The starting design is a nanobody of 125 residues, modelled against a DUF4873 domain-containing protein from Nocardiaceae. It lies along an exposed target strand, using its CDR3 loop to pair with the strand's backbone. Structures and binding outcomes are all predictions, and nothing here has been measured.

Target sequence, possibly one domain of the protein: MTDFTDEHDEPTGYRGPAHVTVGQHPAVIVDVELSGNFEPISGRFVWRGRVRELTHALGGGVDVSAGTELAVATPDGSGVARVSGTDLWGSHMVDGVTRPPFPMRDDLENTDGLL

Starting nanobody sequence: QVQLQESGGGLVQAGGSLRLSCAASGGTSSILSMGWFRQAPGKEREFVAASFWFGGKTYYADSVRGRFTISRDNAKNTVYLEMNSLKPEDTAVYYCAANSRVAHRVDDPGSYDFWGQGTQVTVSS

Predicted structure:
């Protein structure tokens, strides 16, 4: 079963630096790890990920708890995610709210724009 | 090492316009964002505008929003600040800055690793 997971079902995503904004606070530059897949049943692209060192970048006194929305901008686009929690290393886990801040696989291959 | 060179400063009447340029050279592939800061005599250096280096996202201080526009020419490794509707309180030395590290605020001068020498903008009433 191992052959098809690396080559066929690879998730679309983005790993690297991003600009992240929390509410009215100044934007910060942090590393993110984002991925997603198209869900046929719901008819939606579903994405999620992790935002690293967000508390450190924002400094003290900024509450980034579950339910907080983050504006995320990458080289490939922007989107909004909602914090679902933190991992053991303090990275914020997020679930996508809008379209992702990265191209979906089908978008990259369809340059004619008639979808 | 990244090197930054500003140009385009000068004397202008209130209500006028100027365009500042900042050319980057050396190690520029490591830049994550570039920005403009300014410092008037006797005041602390303050944030003006920043651009995410590889994308269209831009950020402005409230005092300049709607009057100033930051833009970028990736082929020339150059960032611009178009300043319109200038006021005497915009008089300052304007500095270009570049950031190459994560975990920083875009409006904090301490987040920026590389700085230009500055260009004077003087707005007369």
């Amino acid at each position: 079963m191992t052959d098809f997971t690396d080559e066929h079902d690879e998730p679309t995503g983005y790993r690297g630096p991003a600009h992240v904004t929390v509410g009215q606070h100044p934007a910060v530059i942090v590393d993110v790890e984002l991925s997603g897949n198209f869900e046929p049943i719901s008819g939606r692209f579903v994405w999620r990920g992790r935002v690293r060192e967000l508390t450190h970048a924002l400094g003290g006194g900024v509450d980034v708890s579950a339910g907080t929305e983050l504006a995320v901008a990458t080289p490939d686009g922007s989107g909004v995610a909602r914090v679902s929690g933190t991992d053991l290393w303090g990275s914020h886990m997020v679930d996508g709210v809008t379209r992702p801040p990265f191209p979906m696989r089908d978008d990259l291959e369809n340059t004619d724009g008639l979808l | 090492q990244v090197q930054l060179q500003e140009s385009g400063g000068g004397l202008v009447q209130a209500g006028g316009s100027l365009r500042l340029s900042c050319a980057a050279s050396g190690g520029t592939s490591s830049i994550l964002s570039m920005g403009w800061f300014r410092q008037a005599p006797g005041k602390e250096r303050e944030f003006v505008a920043a651009s995410f280096w590889f994308g269209g996202k831009t950020y402005y201080a409230d005092s300049v929003r709607g009057r100033f526009t930051i833009s970028r020419d990736n082929a020339k490794n150059t960032v611009y600040l178009e300043m319109n509707s200038l006021k005497p309180e915009d008089t300052a030395v304007y500095y270009c800055a570049a950031n190459s590290r994560v975990a920083h605020r875009v409006d904090d001068p301490g987040s920026y690793d590389f700085w230009g020498q500055g260009t004077q903008v003087t707005v007369s009433s």

Numbering is sequential along each chain and follows no antibody scheme. In CDR3, A103 and H104 form backbone hydrogen bonds with target I29, and V106 forms one with target A27. V102 covers target I29, V30 and D31, while R105 and D107 lie by target P26. From CDR1, L32 meets target P17 and I29. From CDR2, F52, F54, K57 and Y59 spread over target H19, A27 and the A73 to P75 stretch. Each design below is made from, and compared with, the best so far, called the template.

The first design carries S51R in CDR2, where the serine only grazes target H19. As a result of S51R, predicted affinity is neither gained nor lost. The arginine also just brushes H19, so its length and charge seem to find no useful partner. The starting design remains the template.

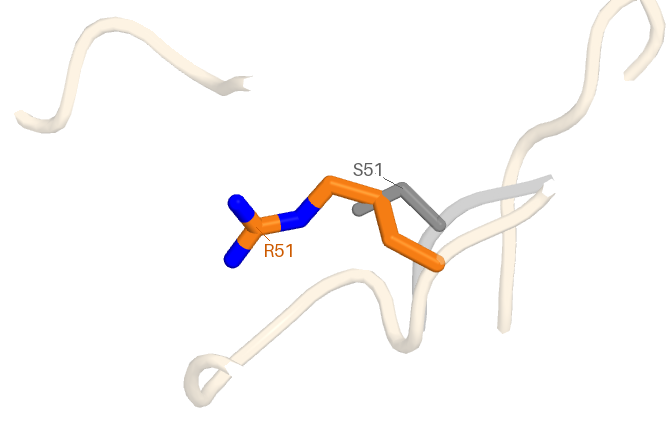
Close-up of S51R, with no target residue near enough to draw; in the close-ups the old side chain is gray, the new one orange and target residues blue. The close-ups each come from a single predicted structure, whose polar contacts are dashed; only those that persist from model to model count as bonds in the text.

G55Y/R105L alters a CDR2 glycine with no persistent target contact and the CDR3 arginine that rests on target P26 and V28. What the pair does is greatly reduce predicted binding. The nanobody can no longer be placed with confidence. Losing glycine's backbone freedom or arginine's reach and charge could be responsible, but the two effects cannot be separated. Neither change is kept.

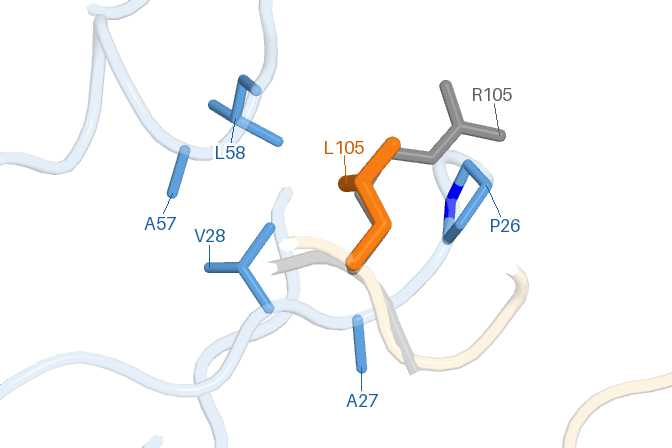
R105L, shown with target P26, A27, V28, A57 and L58.

F52A trims a CDR2 ring that touches target H19, A73, T74 and P75. Engineered into the template, it tightens modelled binding. The alanine retains only the H19 contact, so the gain comes with less contact at this position. The ring may have crowded the interface, keeping its neighbours from settling against the target. This design becomes the template.

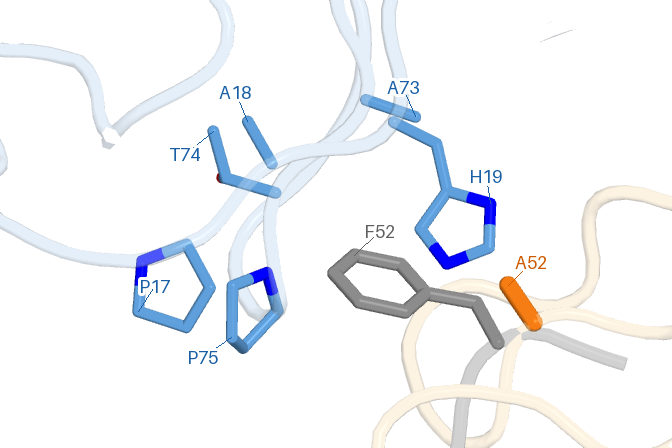
F52A, shown with target P17, A18, H19, A73, T74 and P75.

V102M lengthens the CDR3 valine that sits against target P17, I29, V30 and D31. Versus the template, it is predicted to bind worse. Methionine keeps P17 and D31 but loses I29 and V30, and a new contact between binder F54 and target A18 does not compensate. A short, branched side chain probably fits the strand more closely than a long, flexible one. Valine stays.

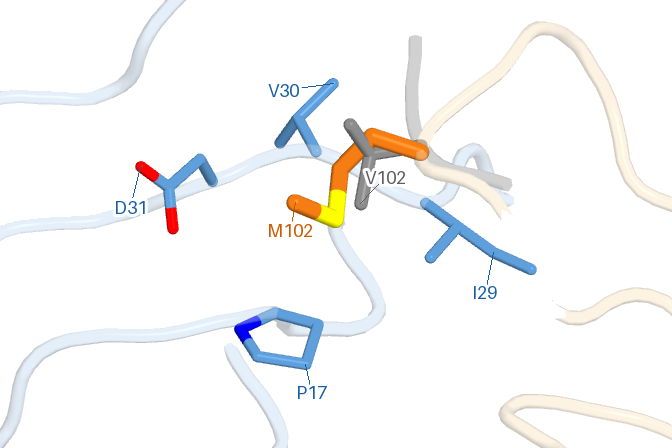
V102M, shown with target P17, I29, V30 and D31.

S33Y puts an aromatic ring in CDR1, where serine lightly touches target H19 and I29. As a result, much of the predicted affinity is lost. No reliable binding arrangement emerges, suggesting that the space beside these target residues is too narrow for tyrosine. The change is dropped.

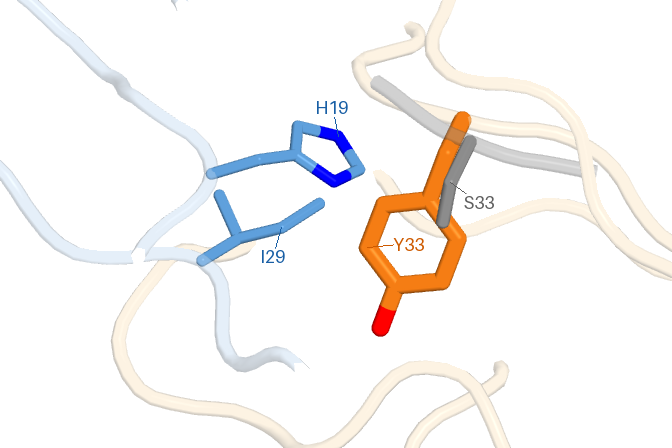
S33Y, shown with target H19 and I29.

A103Q replaces the alanine that hydrogen bonds through its backbone to target I29 and touches target E53. Its effect is to reduce computed binding. Glutamine preserves both interactions, while binder Y59 stops nestling against target H19. The local contacts do not explain the decline, though the distant loss may reflect a small shift of the whole nanobody. Alanine is retained.

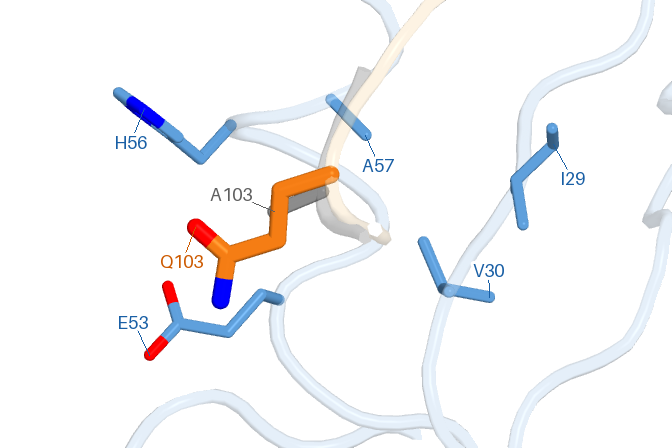
A103Q, shown with target I29, V30, E53, H56 and A57.

D107N removes the negative charge from a CDR3 residue lying against target P26. Introduced into the template, it leaves predicted binding about the same. Asparagine keeps the P26 contact, although binder R105 loses its own. The two side chains have similar shapes, and the charge appears to matter little beside this proline. The template is unchanged.

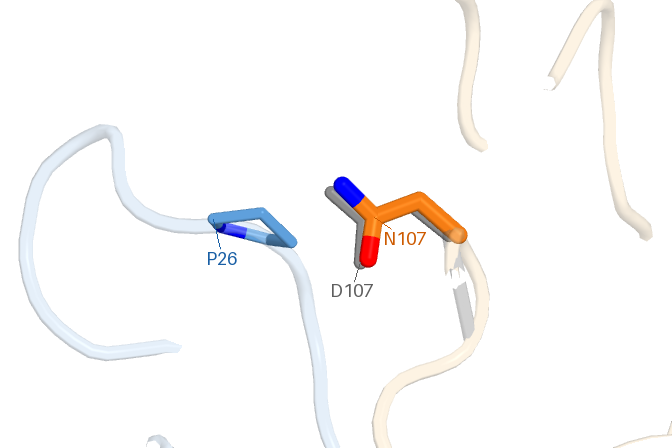
D107N, shown with target P26.

S33G removes the serine side chain that skims target H19 and I29. Against the template, this design is expected to bind worse. Glycine makes no lasting contact with the target and may also loosen CDR1. Together with the tyrosine result, this suggests that the position needs a side chain, but a small one. Serine stays.

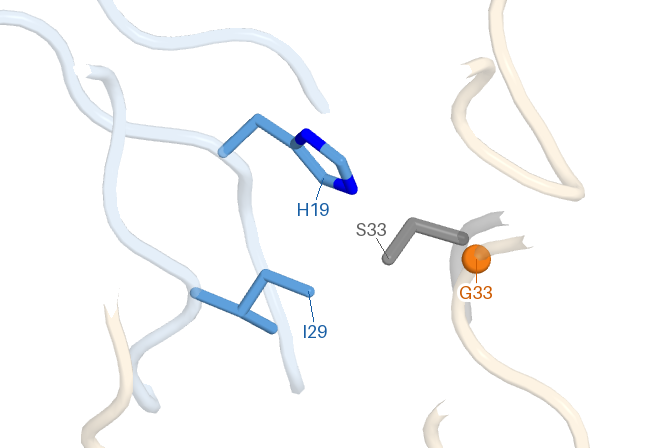
S33G, shown with target H19 and I29.

L32F enlarges the CDR1 leucine that bridges target P17 and I29. With this change, predicted affinity falls. Phenylalanine still reaches P17 but no longer meets I29. A flat, rigid ring is probably less able than a branched aliphatic group to fit against both, and the change is discarded.

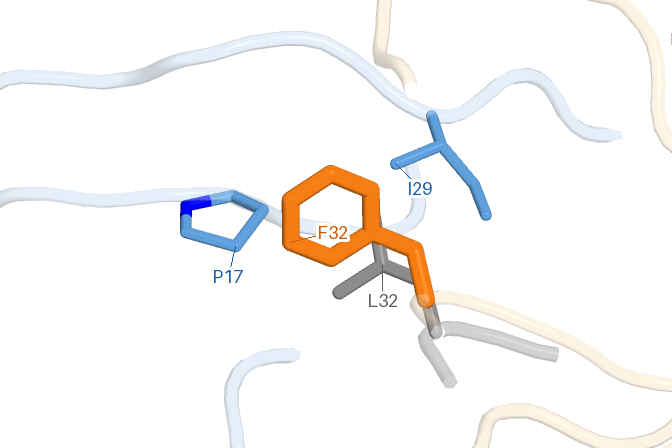
L32F, shown with target P17 and I29.

A52V/N99Y adds bulk at the alanine touching target H19 and at a CDR3 asparagine in faint contact with target I29. Together, the changes sharply reduce modelled binding. The position of the nanobody becomes uncertain, so no new contacts can be assigned. Crowding at either site is plausible, and this design alone cannot say which. Neither is carried forward.

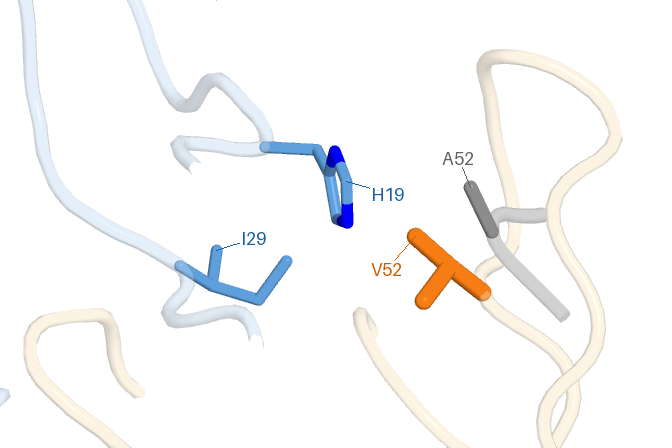
A52V, shown with target H19 and I29.

V102F places a ring where valine meets target P17, I29, V30 and D31. Built into the template, it loosens predicted binding. Phenylalanine holds P17, V30 and D31, and binder F54 gains target P17 and A18, but the I29 contact disappears. Methionine lost that contact too, which suggests that valine's advantage lies in its close fit against I29. The template keeps valine.

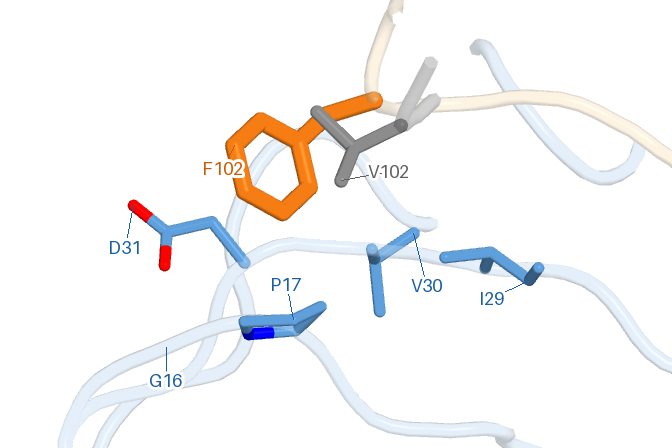
V102F, shown with target G16, P17, I29, V30 and D31.

H104V changes a CDR3 residue whose contact with the target is a backbone hydrogen bond to I29. Versus the template, it is predicted to bind better. Valine preserves the bond and adds nonpolar contact with I29. Side chains branched at the beta carbon also favor an extended backbone, so valine may help CDR3 pair with the target strand. This design, carrying F52A/H104V, becomes the template.

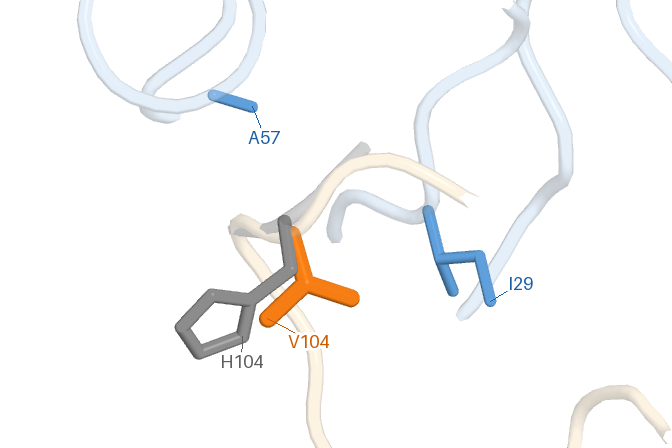
H104V, shown with target I29 and A57.

Y59K replaces the CDR2 tyrosine that hydrogen bonds to target H19 and leans on target A27. As a result, predicted affinity drops steeply. The model yields no trustworthy placement. Lysine can donate hydrogen bonds, but it is charged and flexible, and probably cannot stand in for a ring held between these residues. Tyrosine is retained.

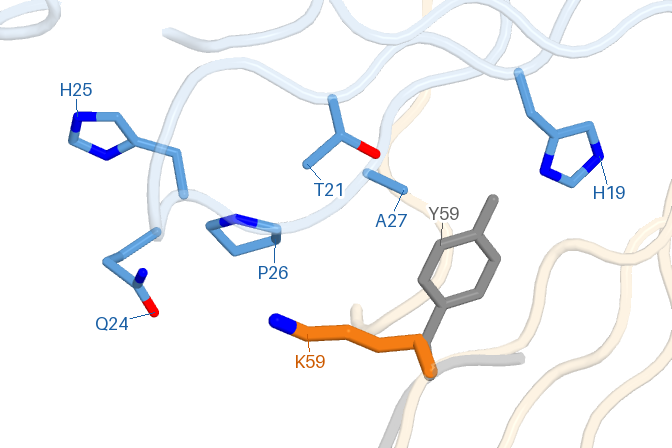
Y59K, shown with target H19, T21, Q24, H25, P26 and A27.

N99F substitutes a ring for the asparagine at the fringe of target I29. What it does is greatly reduce computed binding. Phenylalanine makes fuller contact with I29, so the contacts alone do not account for the loss. The ring may disturb the shape of CDR3, or the asparagine may help support the loop. A similar effect could have sufficed in A52V/N99Y, leaving valine at position 52 unjudged. The change is not kept.

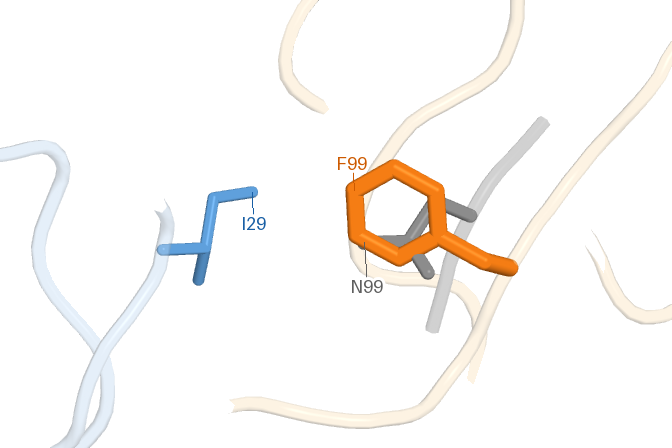
N99F, shown with target I29.

R105N/V106D alters adjacent CDR3 residues. In the template, R105 reaches target P26, V28, A57 and L58, while V106 touches target A27 and I29 and bonds to the A27 backbone. Engineered in together, the changes severely loosen predicted binding. No well-defined complex is obtained. Aspartate would put a charge against a nonpolar patch and asparagine would lack arginine's reach, so either or both may be at fault. The template stands.

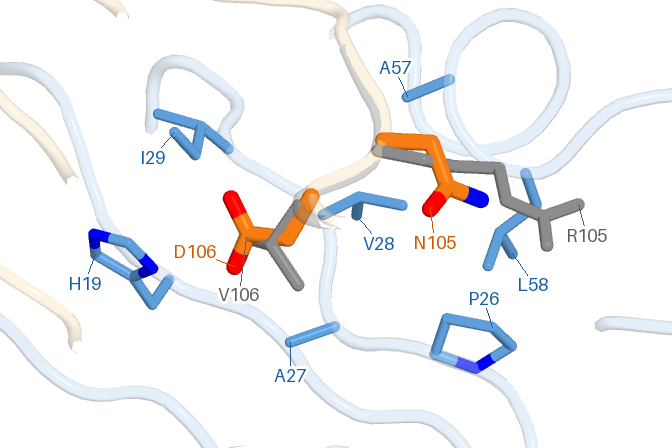
R105N/V106D, shown with target H19, P26, A27, V28, I29, A57 and L58.

R105E reverses the charge of the arginine spanning target P26, V28, A57 and L58. Relative to the template, it is predicted to bind far worse. Glutamate retains only V28. It is probably too short to span the same surface, and its negative charge may be unwelcome on a target that is acidic overall. Arginine stays.

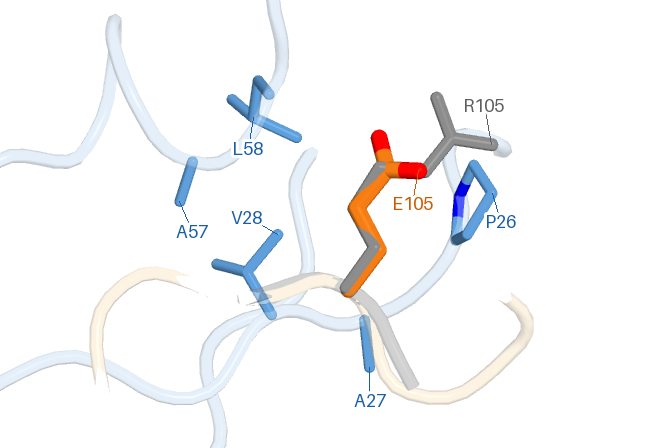
R105E, shown with target P26, A27, V28, A57 and L58.

V104I/R105S slightly enlarges the valine paired with target I29 and shortens the arginine that extends from target P26 and V28 to A57 and L58. As a result, predicted affinity is reduced. Isoleucine keeps both the backbone bond and the nonpolar contact with I29, whereas serine only brushes P26, A27, V28 and A57. Losing arginine is the likelier cause, in line with the other designs altered there, though isoleucine is not tested alone. Both changes are set aside.

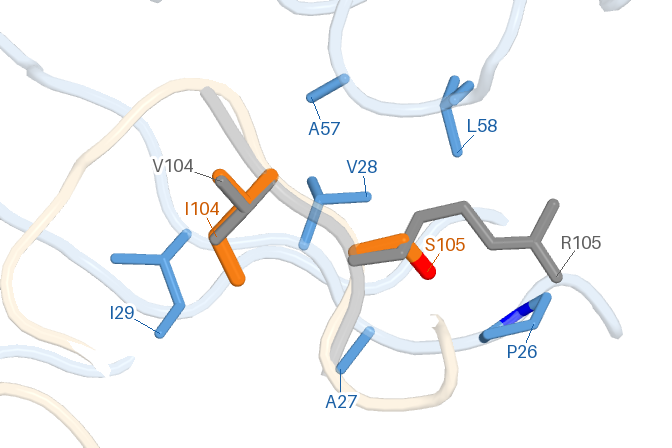
V104I/R105S, shown with target P26, A27, V28, I29, A57 and L58.

L32I/F54L changes CDR1 and CDR2 together. In the template, L32 touches target P17 and I29 and hydrogen bonds through its backbone to target H19, while F54 covers target A18, H19, T74 and P75. The effect of the pair is to boost predicted binding. Isoleucine keeps P17 and I29 without the backbone bond, and leucine keeps only P75. Binder S33 now hydrogen bonds to target H19, while binder Y59 ceases to. Binder V106 gains target V28, and binder R105 loses target L58. Less bulk in CDR2 may let the nanobody settle differently around H19, but neither change can be credited alone. This design becomes the template.

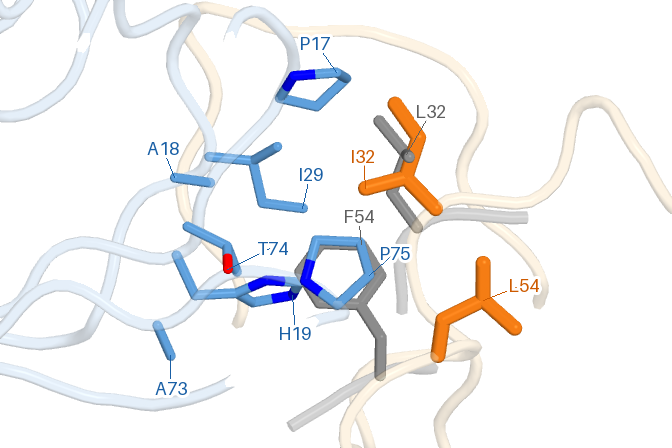
L32I/F54L, shown with target P17, A18, H19, I29, A73, T74 and P75.

A52W puts a large ring where alanine now only grazes target H19. Introduced into the template, it loosens modelled binding. Tryptophan spreads over target P17, A18, H19, A73, T74 and P75. Binder Y59 regains its bond to H19, and binder N99 meets target I29. However, binder I32 loses I29 and binder V102 loses target P17. As with the original phenylalanine, a ring here seems to make contacts at the expense of the fit elsewhere. Alanine is retained.

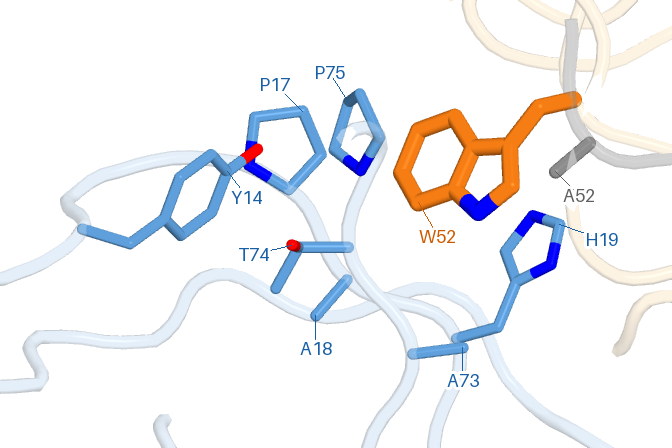
A52W, shown with target Y14, P17, A18, H19, A73, T74 and P75.

The best design overall carries L32I/F52A/F54L/H104V. It is predicted to bind far better than the starting nanobody, and its interface is modelled with confidence.

Final nanobody sequence: QVQLQESGGGLVQAGGSLRLSCAASGGTSSIISMGWFRQAPGKEREFVAASAWLGGKTYYADSVRGRFTISRDNAKNTVYLEMNSLKPEDTAVYYCAANSRVAVRVDDPGSYDFWGQGTQVTVSS

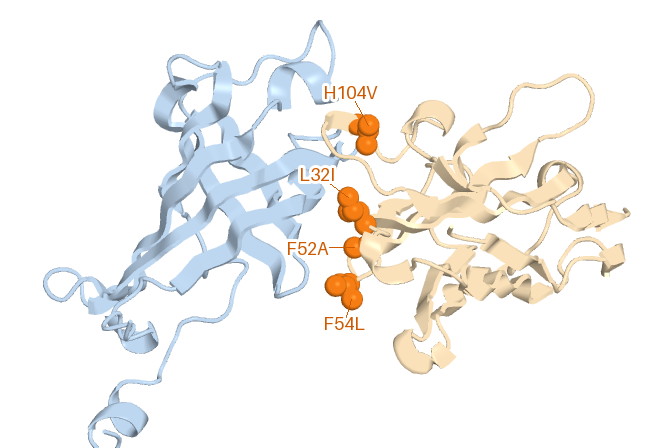
The whole final complex, with the target pale blue, the binder pale orange and the side chains that differ from the start as orange spheres.

For this target, the predictions favor a CDR3 that pairs with the exposed strand, with binder positions 103 and 104 bonded to the backbone of target I29 and position 106 to that of target A27. Compact nonpolar side chains suit this stretch: valine at 102 and 104, alanine at 103, and the original valine at 106, which is only ever changed alongside a neighbour. Arginine is preferred at 105, beside target P26, while 107 accepts aspartate or asparagine. In CDR1, the models favor a branched aliphatic residue at 32, bridging target P17 and I29, and serine at 33 beside target H19. In CDR2, they favor tyrosine at 59 against target H19 and A27, alanine at 52 and, at least in combination with I32, leucine at 54 against target P75.

The predictions argue against aromatic rings at binder positions 32, 33, 52, 99 and 102, longer side chains at 102 and 103, glycine at 33, lysine at 59 and glutamate at 105. Added bulk is repeatedly disfavored even when it touches more of the target, and a close fit around target I29 appears to matter more than broad coverage.